The target was Glutaredoxin 1 from Halomonas: MLLAKASQLRHNGRNFLLKAYYFKGALPMFVVIFGRMSCPFCVRAKQLADHLESTGKIEGYRYVDMPTEGVTKEDIAKTAGKPIHTVPQIFVDQQHIGGFTEFDHYVRNKQLLAS

The starting nanobody, numbered sequentially along its chain, was: QVQLVESGGGSVQAGGSLRLSCAASGNTSSISNFGWFRQAPGKEREGVAALDVRFRLAYYADSVKGRFTVSLDNAKNTVYLQMNSLKPEDTALYYCAARTGRAPLGSLEAEKYDYWGQGTQVTVSA

Predicted structure:
């Protein structure tokens, strides 16, 4: 992910802006996790997001403890646009990703884990 | 006391893009939700997009999903509506709205909002 690919910028300044925009878009990422701390997958999701934040891979995250915040699965379903039956439920940059398995897959597909 | 000022409206051809801005002032730290609404001539006002500030989550009307994006610049207390792939049916007066206190996720109901801007006109020609 080097700006050396931007060497094609002299061909098209739009290509440089697109590359810079894409690079910035990959960095400023915000994660929202709805769950309960009594739920093991919720804990794992929080730990993954915390790791990503600590290594600078995401802008930040918010863990929403549903009982404390008064958030129901119905509330989440309205936001996600589909029925919600399990926790955790994870959103990345306002996009519903799914549960922990989907979040882990998303993170790996974006290559956000430190080697 | 919250004041909202919209800007960025105008005329574009179908397929074009516009970015609306809504600058908030006053007691902005109390704002829990922002909303964008629109009203076309002869139609009822409808919710377009909403943003829950606490959770940084957005909700969109089906008619604009995939084309419109709401975002917030906390440093400037400004919410944006990026409108892409505009269609003639998007022609309307667009309003920014804000709610203080706790609010449900993804609300596009106008009666939930306490503060309103004066509106900015968006006109999309065929």
């Amino acid at each position: 992910m080097l700006l050396a690919k931007a060497s094609q910028l002299r061909h098209n300044g739009r290509n440089f802006l697109l590359k810079a925009y894409y690079f910035k878009g990959a960095l400023p990422m915000f994660v929202v996790i709805f769950g309960r701390m009594s739920c093991p997958f919720c804990v794992r999701a929080k730990q993954l997001a915390d790791h990503l934040e600590s290594t600078g891979k995401i802008e930040g995250y918010r863990y929403v403890d549903m009982p404390t915040e008064g958030v129901t699965k119905e509330d989440i379903a309205k936001t996600a646009g589909k029925p919600i039956h399990t926790v955790p439920q994870i959103f990345v940059d306002q996009q519903h990703i799914g549960g922990f398995t989907e979040f882990d897959h998303y993170v790996r597909n974006k290559q956000l884990l430190a080697s | 006391q919250v004041q909202l000022v919209e800007s960025g409206g105008g005329s574009v051809q179908a397929g074009g893009s516009l970015r609306l801005s809504c600058a908030a002032s006053g007691n902005t730290s109390s704002i829990s939700n922002f909303g964008w609404f629109r009203q076309a001539p002869g139609k009822e006002r409808e919710g377009v997009a909403a943003l829950d500030v606490r959770f940084r989550l957005a909700y969109y009307a089906d008619s604009v999903k995939g084309r419109f994006t709401v975002s917030l610049d906390n440093a400037k207390n400004t919410v944006y509506l990026q409108m892409n792939s505009l269609k003639p049916e998007d022609t309307a007066l667009y309003y920014c709205a804000a709610r203080t206190g706790r609010a449900p996720l993804g609300s596009l109901e106008a009666e939930k909002y306490d503060y309103w801007g004066q509106g900015t006109q968006v006109t999309v020609s065929a």

All structures and effects on binding were predicted from computer models of the interface; none was measured.

If I had to sum up the prediction for R56K/L57R/L105F in a word, it would be worse. In the binder's CDR2, R56 had formed a salt bridge with target E59, and L57 had rested against target F34, T79 and F91; L105 in CDR3 had touched target F34 and D75. The mutant could not be placed reliably. A charge beside those aromatic rings was one plausible cost, and the starting design remained the baseline.

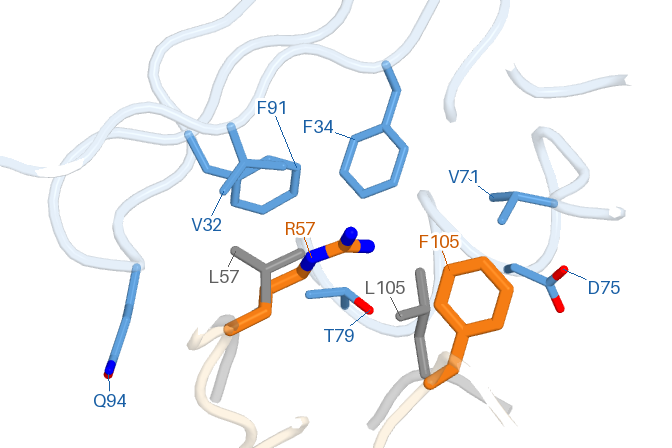
L105F and L57R, overlaid on the earlier pose near target F34, T79 and F91, with old side chains gray, new ones orange and target residues blue. Throughout, dashed lines are the polar contacts of just the one model drawn; the text counts only contacts that most of the models share.

For R56S/R102K, predicted affinity was lower than the baseline's. Binder R56 had reached both F30 and E59 on the target, whereas R102 in CDR3 had only grazed target E69. Serine lacks arginine's reach and charge, so I suspected position 56, though no dependable pose emerged to check this against.

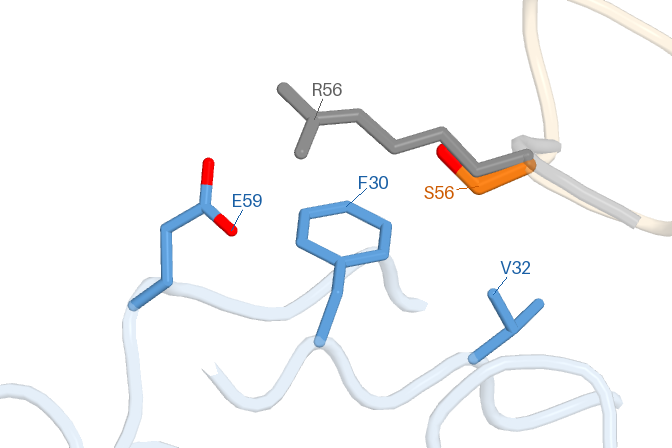
R56S, overlaid on the earlier pose beside target F30, V32 and E59.

Next came N33R's aliphatic counterpart in N33L/R56G/A58P/T100V, modelled as a looser binder than the baseline. Glycine removed the side chain that had paired with target E59, and proline constrained the CDR2 backbone where A58 had met target Q94. Binder N33 in CDR1 and T100 in CDR3 had made no consistent contact. The mutant's placement was uncertain, and no single swap could be blamed.

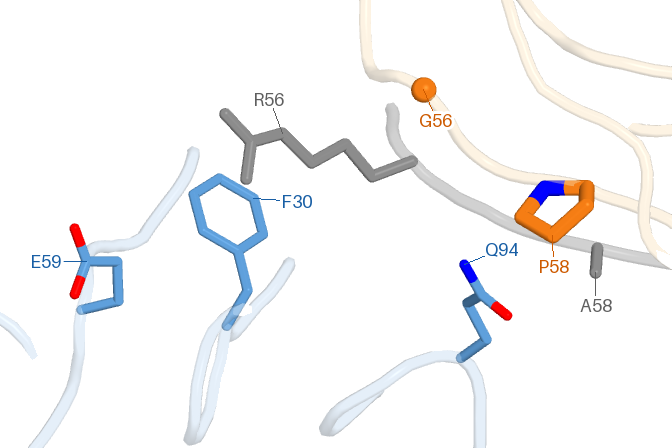
R56G and A58P with target F30, E59 and Q94.

The F55Y/L57V/R102Y mutant was predicted to lose affinity. F55 in CDR2 had lain against target F34, R62, V64 and V71, a largely nonpolar surface. Tyrosine added a hydroxyl there, valine shortened the binder's reach toward target F91, and position 102 lost its charge near target E69. Any of these might have mattered, but the model gave no trustworthy new contacts.

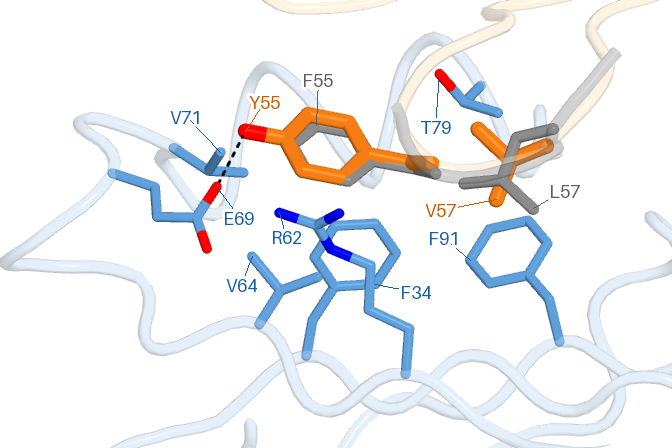
F55Y and L57V among target F34, R62, V64, T79 and F91.

In a word, the forecast for Y59F/L105V was worse. Y59 in CDR2 had leaned on target T79, and binder L105 on target F34 and D75. The swaps removed just a hydroxyl and a methylene, yet the complex no longer settled into a convincing arrangement, leaving the cause open.

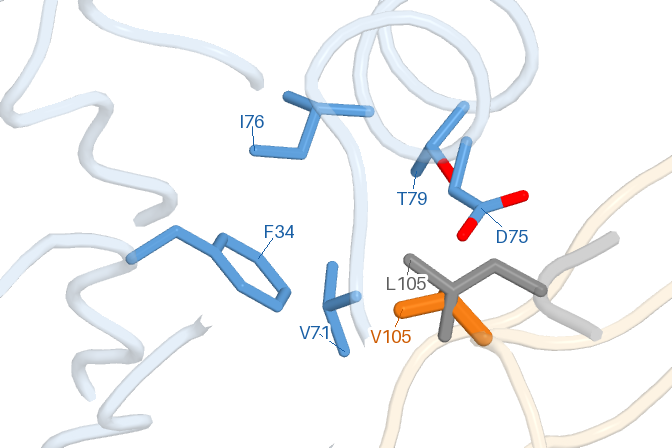
L105V with target F34, V71, D75 and T79.

For F55I/A58T/G106F, computed affinity was far higher than the baseline's. The pose shifted, and binder I55 kept target F34 and R62 while trading V64 and V71 for V32. Where binder A58 had touched target Q94, T58 made a backbone hydrogen bond to target T79, and binder L57 picked up Q94. In CDR3, G106 had offered no stable contact, but F106 lay against T79 on a target helix. Added nonpolar packing and a hydrogen bond could reasonably explain the gain, although their shares could not be separated. This mutant became the baseline.

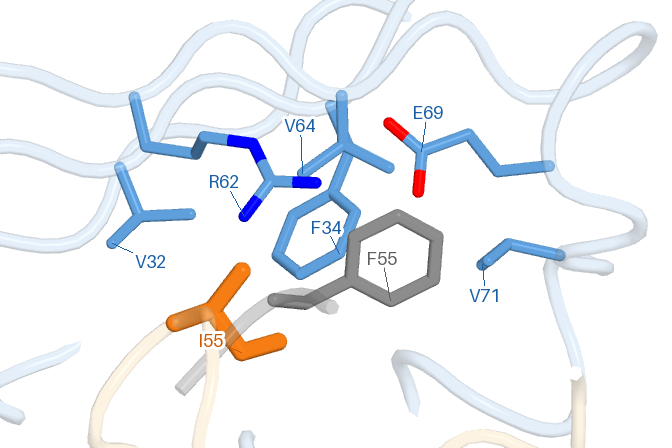
F55I with target V32, F34, R62, V64 and V71.

With N33R/R99K/T100V/A103G, the result was a binder predicted to be tighter than the baseline. None of these positions, one in CDR1 and three in CDR3, held a consistent target contact before or after. The pose nevertheless moved: binder F106 gained target F34 and V71, and binder Y59 gained target T79. Meanwhile binder I55 and L105 left F34, and binder R102 lost a salt bridge to target E69. I read this as an indirect effect, perhaps through loop shape. All four swaps were carried forward.

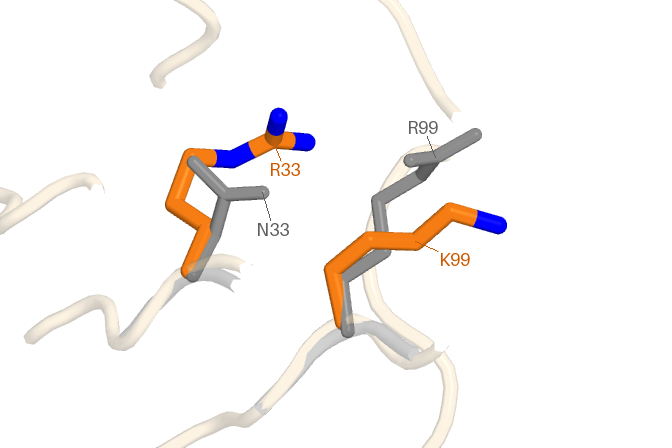
N33R and R99K, with the old binder overlaid on the new pose and no target residue near enough to draw.

The I55L/L57V/F106N mutant was expected to lose a great deal of affinity. Binder F106 had covered target F34, V71, D75 and T79, a surface that a small, polar asparagine would probably fill poorly. Binder I55 and L57, which shared target V32, changed shape at the same time. No reliable pose emerged, and the baseline stood.

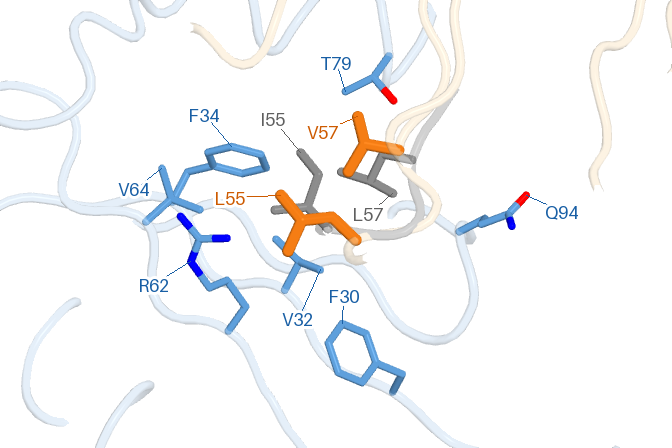
I55L and L57V, overlaid on the earlier pose near target V32, F34, R62 and Q94.

Put briefly, the prediction for I55W/R56K/F106H was far worse. Binder I55 had fitted against target V32 and R62, where tryptophan may have been too bulky. Binder R56 had engaged target F30, E59 and Q94; lysine kept its charge but lacked the flat guanidinium group. Histidine made binder position 106 more polar beside target F34 and V71. These remained conjectures, since the mutant's position on the target was unresolved.

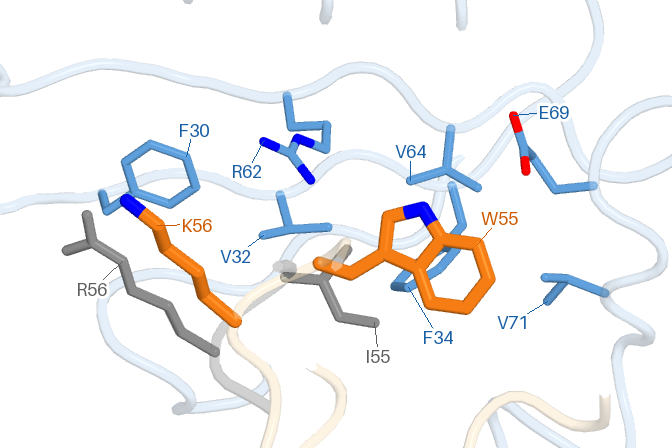
I55W and R56K with target F30, V32, F34 and R62.

For R54Y/I55Q, modelled affinity was far lower than the baseline's. In CDR2, R54 had only brushed target F30 and R62, whereas Y54 settled against R62. Binder Q55 kept target V32 and exchanged R62 for V64. As the pose shifted, binder L105 regained target F34, but binder F106 lost F34 and V71, and binder Y59 lost target T79. Those more distant losses, along with an amide between two target valines, may have outweighed the new contacts.

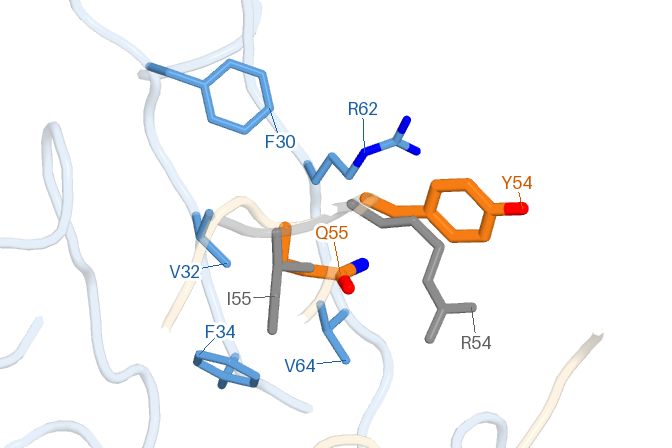
I55Q and R54Y with target F30, V32, R62 and V64.

Then came I55Q/R56I/T58L, computed to be a much looser binder than the baseline. It put a polar group where binder I55 had met target V32, removed the charge facing target E59, and replaced the threonine that had made the backbone hydrogen bond to target T79. Leucine could in principle keep a backbone bond, but the model was too uncertain to tell.

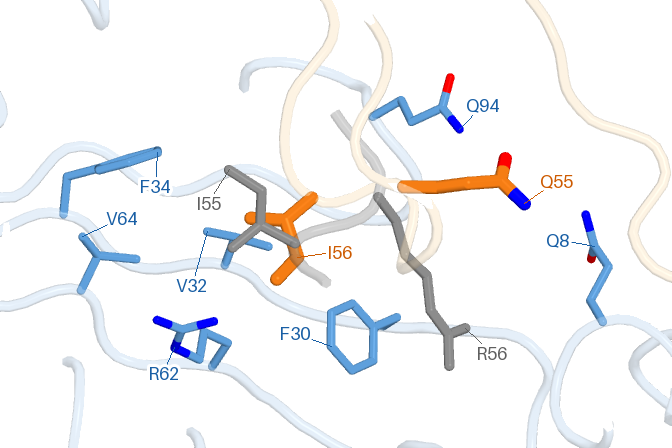
R56I and I55Q, overlaid on the earlier pose near target F30, V32, R62 and Q94.

The D52E/A110P mutant was predicted to gain substantially in affinity. Neither binder position, 52 in CDR2 or 110 in CDR3, contacted the target steadily before or after, but binder R54 gained a salt bridge with target E69. The longer glutamate might have repositioned R54, or proline might have stiffened CDR3; the contacts did not establish either. Both swaps joined the baseline.

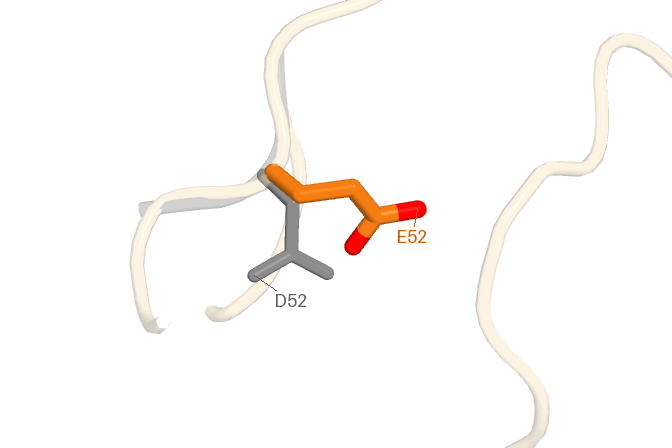
D52E, with no target residue close enough to draw.

My short verdict on R54K/L57Y/Y59G/L105I, as modelled, would be far worse. The nanobody adopted a different pose. Binder K54 touched target E69 and hydrogen-bonded to its backbone, in place of the salt bridge. Binder Y57 kept target V32 and Q94 and gained F30, but gave up F34, T79 and F91. Binder Y59 had lain along target K78 and T79, whereas G59 merely skimmed Q94. Binder I105 engaged target F34 and T79 where leucine had been peripheral, which apparently could not compensate for the disrupted CDR2.

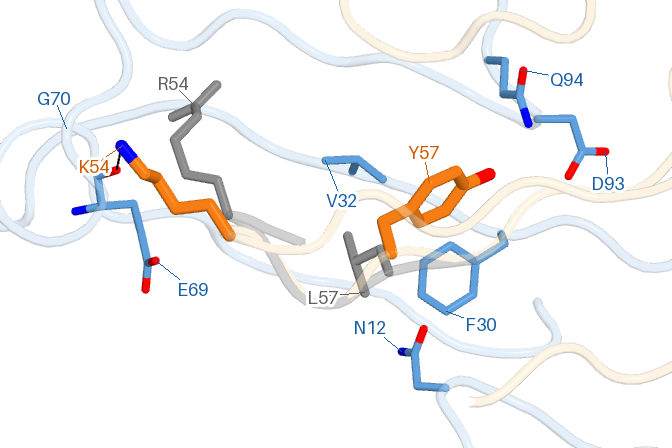
L57Y and R54K, with the old binder overlaid on the new pose near target F30, V32, E69 and Q94.

For R56S/T58A, expected affinity was much lower than the baseline's. Binder S56 lost arginine's contacts with target F30, E59 and Q94 and only grazed target L18, while binder A58 lost the backbone hydrogen bond to target T79. The pose shifted, and binder R54's bridge to target E69 also broke, suggesting that one or both replaced residues had helped hold CDR2 in register.

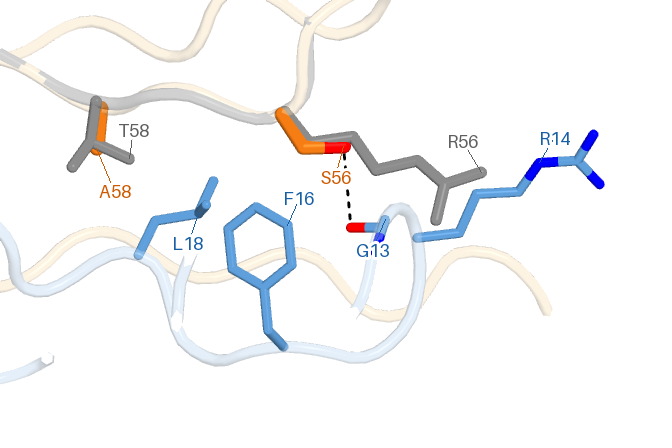
R56S and T58A, with the old binder overlaid on the new pose near target R14, F16 and L18.

With R56Y/L105F, the result was predicted to bind far more loosely than the baseline. Binder F105 acquired packing against target F34, V71 and T79 and a backbone hydrogen bond to T79, but binder Y56 found no lasting partner. In the shifted pose, binder I55 moved from target V32 to V64, binder T58 lost its bond to T79, and binder Y59 left target K78. The extra CDR3 contact seemed insufficient to offset the CDR2 losses.

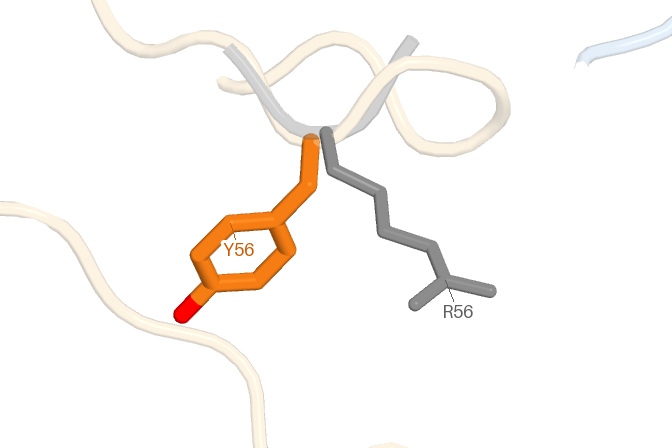
R56Y, with the old binder overlaid on the new pose and no target residue within drawing distance.

The best design carried N33R/D52E/F55I/A58T/R99K/T100V/A103G/G106F/A110P, had a confidently modelled interface, and was predicted to bind far better than the start: QVQLVESGGGSVQAGGSLRLSCAASGNTSSISRFGWFRQAPGKEREGVAALEVRIRLTYYADSVKGRFTVSLDNAKNTVYLQMNSLKPEDTALYYCAAKVGRGPLFSLEPEKYDYWGQGTQVTVSA

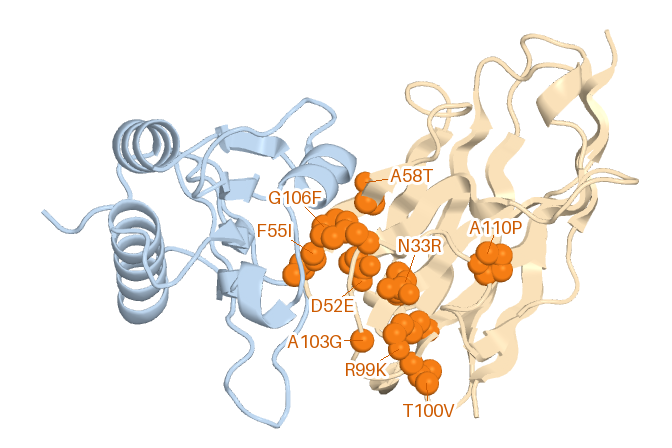
The final complex, with the target pale blue, the binder pale orange and side chains that differ from the start as orange spheres.

The predictions favored a nonpolar center flanked by salt bridges, carried mostly by CDR2. Aliphatic side chains suited the target's strands, with binder I55 on V32 and binder L57 across V32, F34 and F91. Aromatic ones suited the neighboring helical surface, with binder Y59 on K78 and T79 and binder F106 reaching from D75 and T79 to F34 and V71. Binder arginines 54 and 56 paired with target E69 and E59, and binder T58 supplied a backbone hydrogen bond to target T79. Two sets of loop swaps without steady target contacts also helped.

The predictions argued against replacing binder R56 or L57, placing polar or larger side chains at 55, making 106 polar, or gaining contacts at 105 at the expense of CDR2. Because every mutant combined swaps, these were recurring patterns rather than isolated effects.